Edits to a minibinder against a HicB-like antitoxin

The target was a Rhodospirillales protein containing a HicB-like antitoxin domain. The binding site ran across strands, their adjoining loops and a helical surface, with small and nonpolar residues bordered by acidic ones.

Target sequence: MHCTYPAVIETDDEGGFSAYFPDLPGCAAAGETVEACYADAGPALALHLRGMIADGEPLPPATTLHAVTPDPDVRVAAVLLVSADVSGKRTRINVTMDSAVLAAIDAVTTNRSAFLADAAMEALKRRSSA

Starting binder, 76 residues: MEEVIEMLKILGFSDEEIKAFEKHVEELIEKNIDPERIAGKAYKLLKKLKKNKDISEDLWEELLYYHRRFFYKLAR

Predicted complex (target, then binder):
Amino acid sequence: MHCTYPAVIETDDEGGFSAYFPDLPGCAAAGETVEACYADAGPALALHLRGMIADGEPLPPATTLHAVTPDPDVRVAAVLLVSADVSGKRTRINVTMDSAVLAAIDAVTTNRSAFLADAAMEALKRRSSA
Amino acid sequence: MEEVIEMLKILGFSDEEIKAFEKHVEELIEKNIDPERIAGKAYKLLKKLKKNKDISEDLWEELLYYHRRFFYKLAR
């Protein structure tokens, strides 16, 4: 899933640069230069959106770039678009499983698909450490 | 904020660094800085403090998960 949101890079008397996303409060990036801050913003956006998806929060619509109007007291260094690729697209699959295992799964969850998806993610994490 | 503070302790930030971070966030809130901007300014301080530390990327990302959640709730 490819997402694009506007960001504002600002500076202040403390030095360096920070970024905020008008549509995504809490999503933040920083750097000693505008370029470093921008390079940080893509991964920050991806992490934020993954967190929202994991928490079951809907992704807000993106404000168009020209509609972004920083407050007058913001020392703007740049207003620009930031993109991130975020996993979260679900593909429907059909599987065959032992009936006793399915019964055990159904006994502990009301959402079989979510349970299986979570279990697969945990198993993949284990294999990456081996 | 409690989750963020706990993560900072786990990552080896000193009590002085943690107090400085808390004070910085409190000052931003007291100055009535727009909630959307506070996370970036707070993160900028943490990133400066991180430069002198050997922190794994996995633990840093876990900190950032709690950091973004806190400021998302603050902006509501």
């Amino acid at each position: 899933m490819h997402c694009t949101y506007p960001a504002v890079i600002e500076t202040d008397d403390e030095g360096g640069f920070s970024a905020y996303f008008p549509d995504l409060p809490g999503c933040a990036a920083a750097g000693e230069t505008v370029e470093a801050c921008y390079a940080d913003a893509g991964p920050a956006l991806a992490l934020h959106l993954r967190g929202m998806i994991a928490d079951g929060e809907p992704l807000p619509p993106a404000t168009t770039l020209h509609a972004v109007t920083p407050d007058p007291d913001v020392r703007v260094a740049a207003v620009l678009l930031v993109s991130a690729d975020v996993s979260g697209k679900r593909t429907r699959i059909n599987v065959t499983m032992d009936s006793a295992v399915l019964a055990a799964i159904d006994a502990v969850t009301t959402n079989r698909s979510a349970f299986l998806a979570d279990a697969a993610m945990e198993a993949l994490k284990r294999r990456s450490s081996a | 904020m409690e989750e963020v503070i706990e993560m900072l302790k786990i990552l080896g930030f000193s009590d002085e660094e943690i107090k400085a971070f808390e004070k910085h966030v409190e000052e931003l809130i007291e100055k009535n800085i727009d909630p959307e901007r506070i996370a970036g300014k707070a993160y900028k301080l943490l990133k400066k403090l991180k430069k002198n530390k050997d922190i794994s990327e996995d633990l840093w990302e876990e900190l950032l998960y709690y950091h973004r959640r806190f400021f998302y709730k603050l902006a509501r």

The binder met this site mainly through helices 3 and 4. All structures and effects on binding described here came from prediction, not from laboratory tests. Each mutant was made from the best design so far, the working design, and compared with it.

The first mutant was E36L/R37D, in helix 3. Binder E36 rested on target Y20, while binder R37 formed salt bridges with target E10 and D73 and lay against Y20 and V74. With these edits, predicted affinity fell, and neither was kept. L36 reached further, to target P22 and P25, but D37 lost the salt bridges and put a negative charge beside target E10. The charge reversal was the likelier cause, though the edits were not separated.

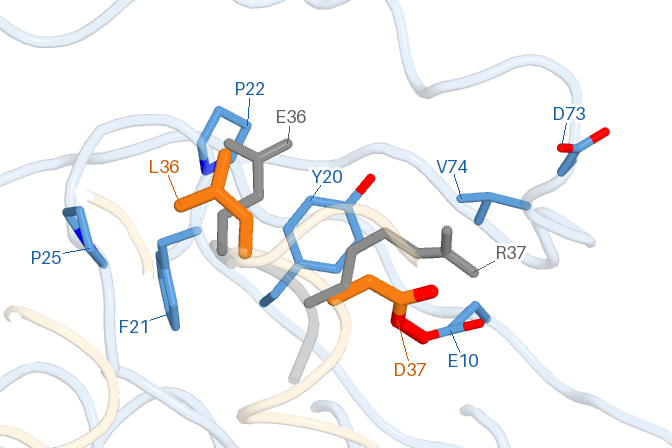
R37D and E36L near target E10, Y20, P22 and D73, with old side chains gray, new ones orange and target residues blue. Each close-up shows one of several predicted models, with close polar atoms joined by dashes; the discussion ignores those that don't recur across predictions.

R37Q/K44R changed the same arginine along with binder K44, which paired with target D12, hydrogen-bonded to the G15 backbone and touched G16, F17 and A30. Modelled binding after these edits was far weaker. R44 preserved most of the lysine's contacts, shifting its hydrogen bond to the target G16 backbone, whereas Q37 held only target Y20. The lost charge pairing at 37 probably mattered, but a cost from the bulkier R44 could not be excluded.

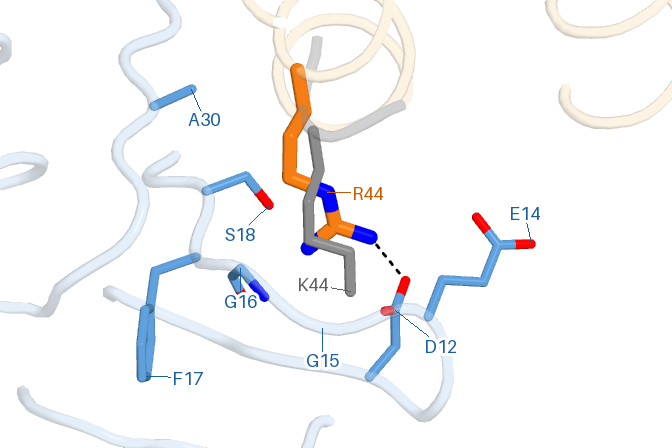
K44R beside target D12, G15, G16, F17 and A30.

Y65K replaced a helix 4 tyrosine that hydrogen-bonded to target D55. With Y65K in place, predicted binding was stronger than for the working design, and the edit was carried forward. K65 lay against target L47, as did binder E61, and binder R68 traded its hydrogen bond to the target G51 backbone for one to H48. Lysine may have suited the spot by offering a nonpolar stem to the leucine and a positive charge to a generally acidic surface.

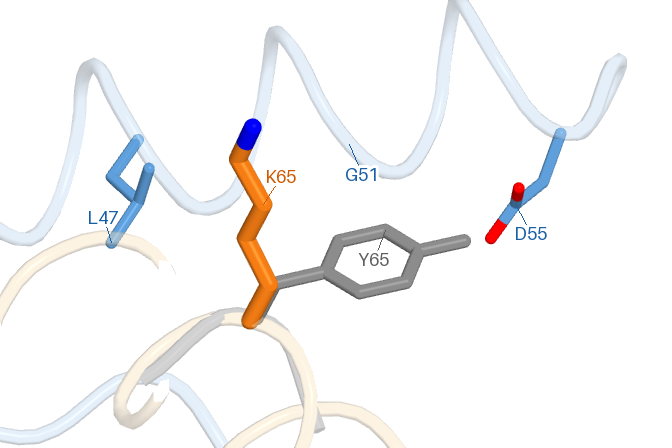
Y65K with target L47, G51 and D55.

Y72N altered another helix 4 tyrosine, which leaned on target E57 and hydrogen-bonded to it. This variant was predicted to engage the target less strongly than the working design did. N72 only grazed target P25, G26 and E57, and binder R68 lost its hydrogen bond to target H48. Asparagine may have been too short to reach usefully across the gap.

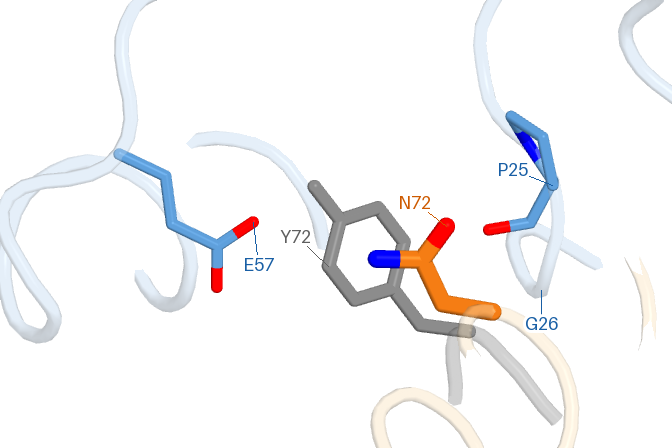
Y72N with target P25, G26 and E57.

Y72R put a long, basic side chain in place of the same tyrosine next to target E57. With Y72R, computed affinity stayed about where it was, so the working design retained tyrosine. R72 formed a salt bridge with target E57 and touched M52. These contacts apparently made up for the tyrosine's without improving on them.

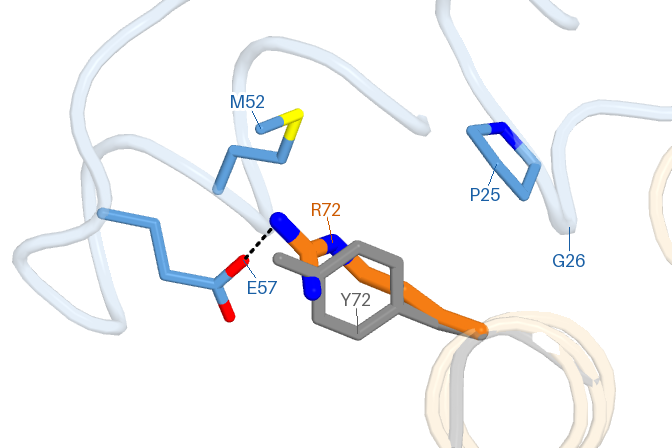
Y72R near target M52 and E57.

R37Q/R68P replaced an arginine in each contact helix. Binder R37 paired with target E10 and D73, while binder R68 paired with target D55, hydrogen-bonded to H48 and lay along H48 and G51. Predicted binding after the double edit was much weaker. Q37 hydrogen-bonded to target E10 and P68 touched target L47 and G51, but the salt bridges at both positions were gone, and a new one from binder R69 to target E57 did not compensate. Proline may also have strained helix 4; the share of each edit was unresolved.

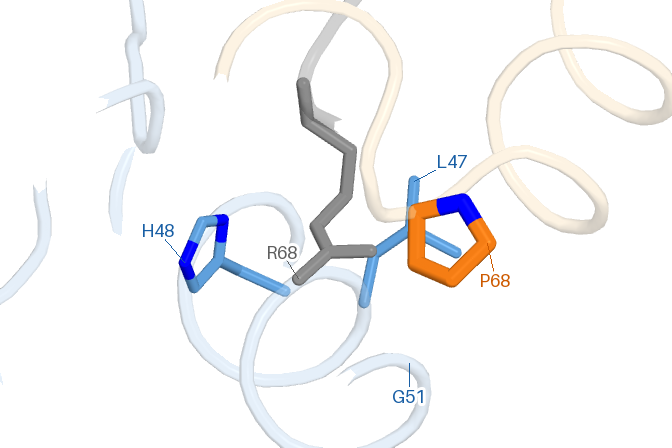
R68P near target L47, H48 and G51, with the old binder laid onto the new pose.

F71V shrank a helix 4 phenylalanine that only brushed target G26. With F71V in place, modelled binding was far weaker than for the working design. V71 actually sat more firmly on target G26, while binder R68 lost its hydrogen bond to target H48. The contacts did not explain so large a drop. One possibility was that the large nonpolar ring helped hold the binder's helices in position.

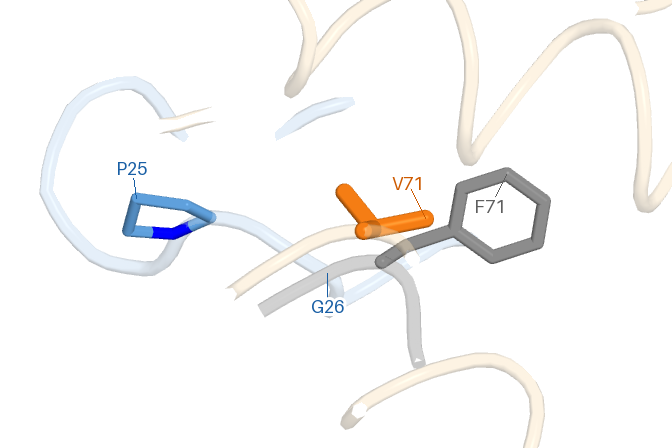
F71V beside target P25 and G26.

R69I replaced a helix 4 arginine that formed a salt bridge with target D55. In the prediction, this variant engaged the target about as strongly as the working design did, and it was not adopted. I69 had no lasting contact with the target, and binder R68 also let go of target D55, while binder R76 gained a salt bridge with target E57. Pairing with D55 therefore seemed dispensable, or at least replaceable.

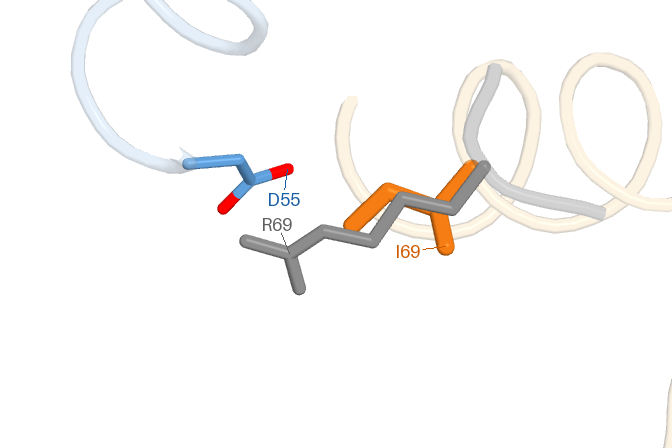
R69I and target D55.

R68V changed only the arginine that spanned target H48, G51 and D55. With R68V, predicted affinity dropped. V68 touched just target H48, and binder E61 came away from target L47. A short, branched side chain presumably could not supply the arginine's combination of reach, hydrogen bonding and positive charge.

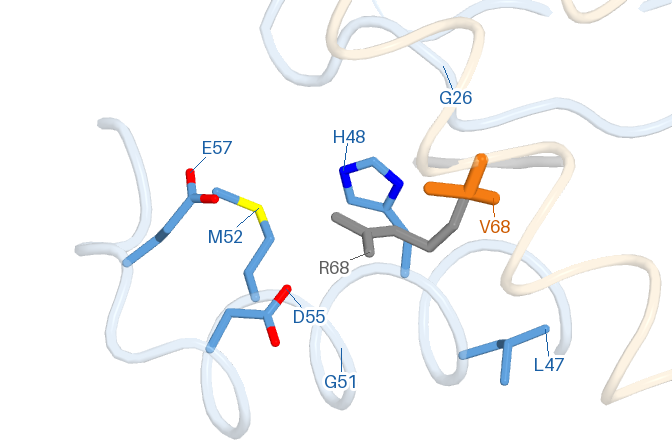
R68V among target L47, H48, G51 and D55.

A39S/R69N changed a helix 3 alanine resting on target G26, together with binder R69, a partner of target D55. Computed binding after these edits was weaker, and the pair was dropped. S39 stayed against target G26 and added a hydrogen bond to its backbone, N69 scarcely reached target D55, and binder E61 lost target L47. Since isoleucine had been tolerated at 69, the missing salt bridge was not a sufficient explanation, and neither edit could be singled out.

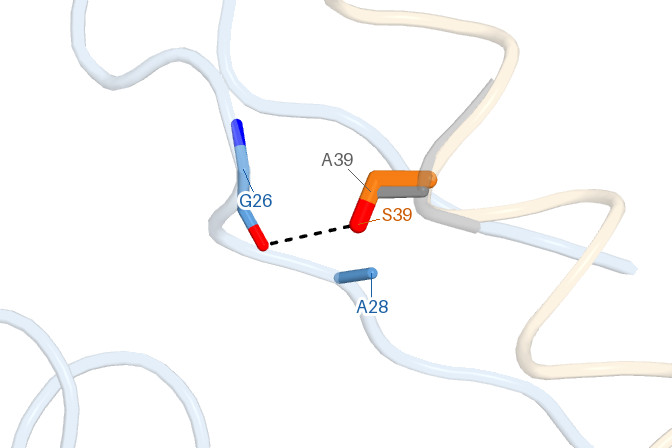
A39S beside target G26 and A28.

R37K/F71H altered the arginine paired with target E10 and D73 and the phenylalanine that skimmed target G26. With both in place, predicted binding was far weaker than for the working design. K37 still lay on target Y20 and V74 but paired with target D71 instead, and binder H71 remained at the fringe of target G26. Lysine may have lacked the broad charged head needed to span the original acids, or histidine may have been a poor substitute for the nonpolar ring, or both.

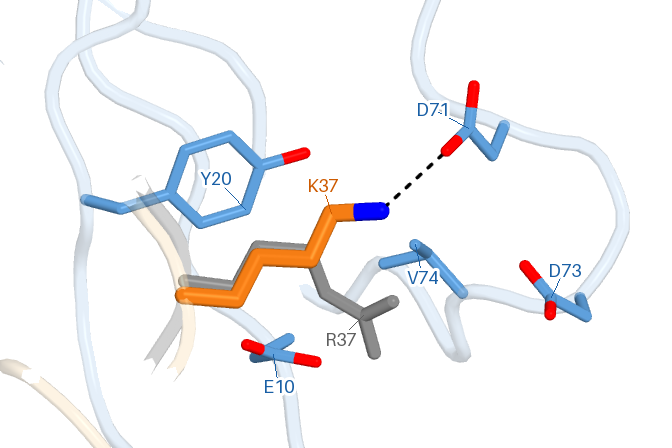
R37K with target E10, Y20, D71, D73 and V74.

E36P replaced the glutamate that rested on target Y20 near the start of helix 3. This variant was predicted to engage the target more strongly than the working design did, and it took over that role. P36 lay against target Y20, P22 and P25. Binder H67 gained a hydrogen bond to the target G26 backbone and binder F71 settled onto that glycine, although binder K44 stopped packing against target G16 and binder R68 lost its hydrogen bond to target H48. Proline is well tolerated in a helix's first turn, and its ring probably suited this nonpolar patch. Leucine had reached the same patch, but only in company with R37D.

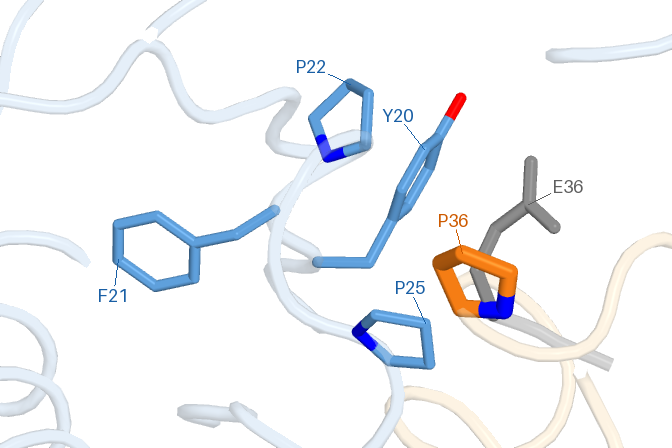
E36P with target Y20, F21, P22 and P25.

A39S/Y72E changed the alanine on target G26 and the tyrosine hydrogen-bonded to target E57. With these edits, computed affinity rose, and both joined the working design. S39 again bonded to the target G26 backbone, and binder R68 gained contact with target M52 and a salt bridge with E57, while binder P36 slipped off target Y20. E72 itself sat near the like charge of target E57, which would not explain a gain. Removing the tyrosine may have opened room for R68, but neither edit was tested alone.

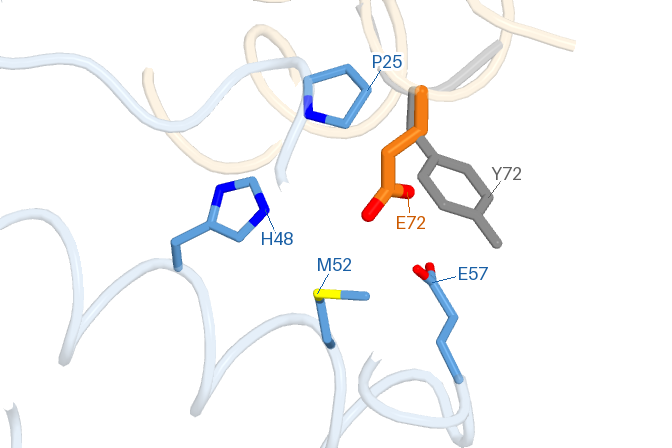
Y72E near target P25, H48, M52 and E57.

P36W/R68Y introduced two aromatic side chains. Binder P36 touched target P22 and P25, and binder R68 now ran along target H48, G51 and M52, bonded to the G51 backbone and paired with D55 and E57. Modelled binding after these edits was much weaker. W36 touched target Y20 and P25 and bonded to the P22 backbone, while Y68 lay against target G26, C27, A28 and H48 and bonded to the A28 backbone. Binder Y43 lost its hold on target A28. The new contacts seemed a poor exchange for the arginine's, though the tryptophan might also have contributed.

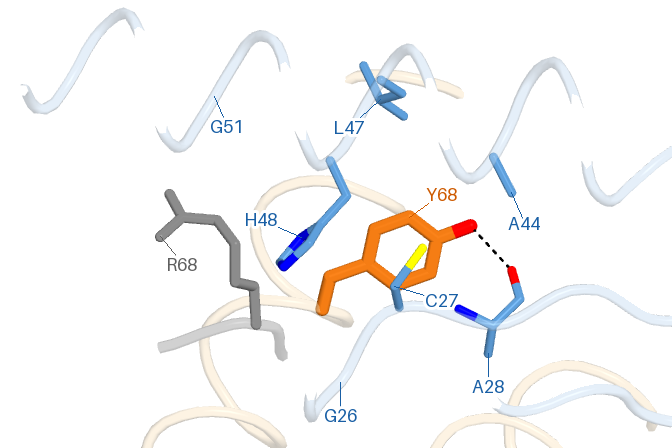
R68Y in the double mutant, with target G26, C27, A28 and H48.

R68Y alone replaced the same arginine, the partner of target D55 and E57, leaving binder P36 intact. With R68Y in place, predicted binding was far weaker than for the working design. Y68 touched target G26, H48 and G51 and hydrogen-bonded to D55 and the G51 backbone, while binder H67 and F71 lost contact with target G26 and P25, respectively. This edit was thus enough for a large loss, probably because neutral hydrogen bonds could not replace the salt bridges and the ring disturbed its neighbours.

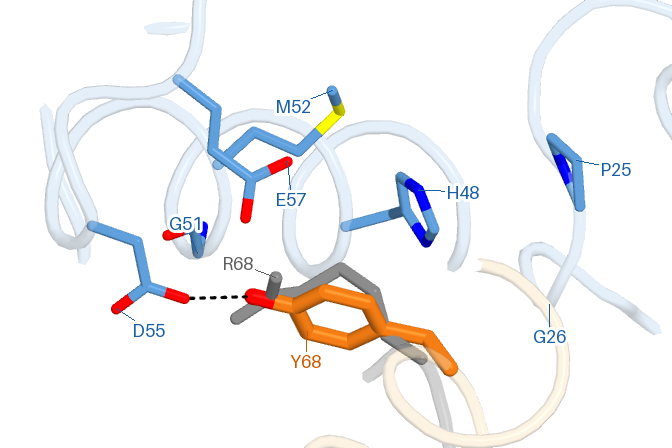
R68Y alone, with target G26, H48, G51, D55 and E57.

D34G removed an aspartate in the binder loop before helix 3, where it sat close to the similarly charged target D71. The variant was predicted to engage the target about as strongly as the working design did, and it was not kept. G34 made no persistent target contact. Any repulsion may have been mild, or its relief offset by a more flexible loop.

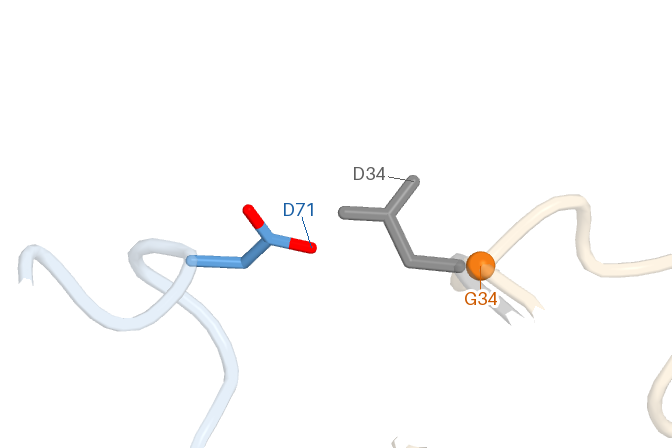
D34G and target D71.

R68E/R69H changed the adjacent helix 4 arginines, which both paired with target D55, the first also with E57. With these edits, predicted affinity fell sharply. E68 touched target G26 and H48 and hydrogen-bonded to H48, H69 hardly reached target D55, and binder H67 and F71 lost their packing against the target P25 and G26 loop. Placing an acid where arginine had met an acidic patch was the likely main cost, in line with the other replacements at 68, although R69H was not tested separately.

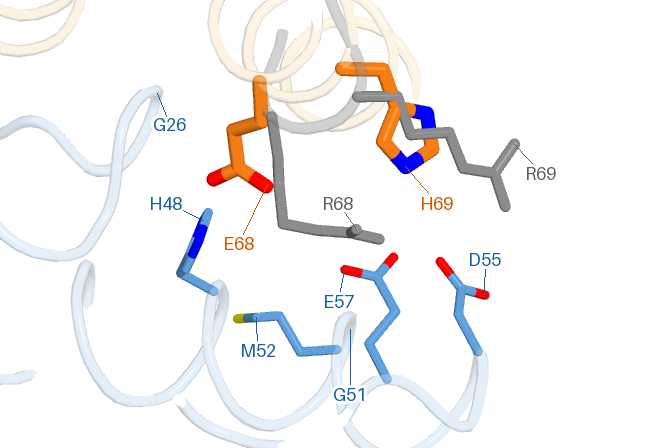
R68E and R69H with target G26, H48, D55 and E57.

The best design overall carried E36P/A39S/Y65K/Y72E. It was predicted to bind far better than the starting binder, and its interface was modelled with confidence.

Final sequence: MEEVIEMLKILGFSDEEIKAFEKHVEELIEKNIDPPRISGKAYKLLKKLKKNKDISEDLWEELLKYHRRFFEKLAR

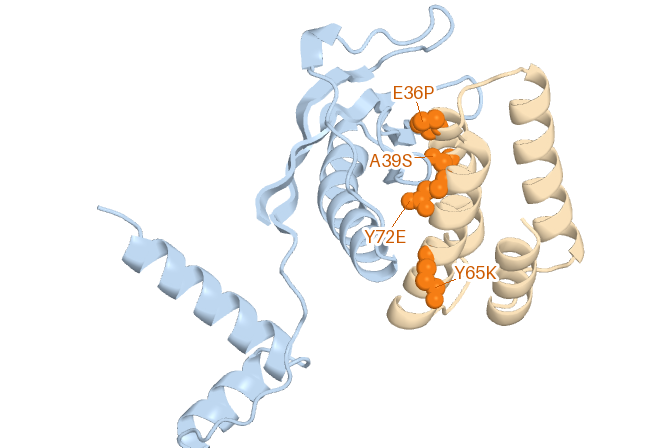
The final complex, with the target pale blue, the binder pale orange and side chains that differ from the start as orange spheres.

The predictions favored a binder that met the target's acidic borders with arginines: binder R37 against target E10 and D73, and binder R68 along target H48, G51 and M52 to D55 and E57. Every mutant that replaced either fared worse, although only 68 was edited alone. Binder K41, K44 and K47 supplied further salt bridges, binder Y43 covered target A28 to A30, and binder L64 touched target L47, but their individual worth was not tested.

Elsewhere on the binder, the predictions favored proline at 36 against target P22 and P25, lysine over tyrosine at 65, and phenylalanine at 71 beside target G26. Serine at 39 and glutamate at 72 were favored as a pair. Binder positions 34 and 69 each tolerated an edit that left no target contact. The things to avoid were short, aromatic or acidic replacements at 68, loss of arginine at 37, a small side chain at 71 and asparagine at 72. An added salt bridge or a relieved charge clash did not by itself ensure stronger predicted binding.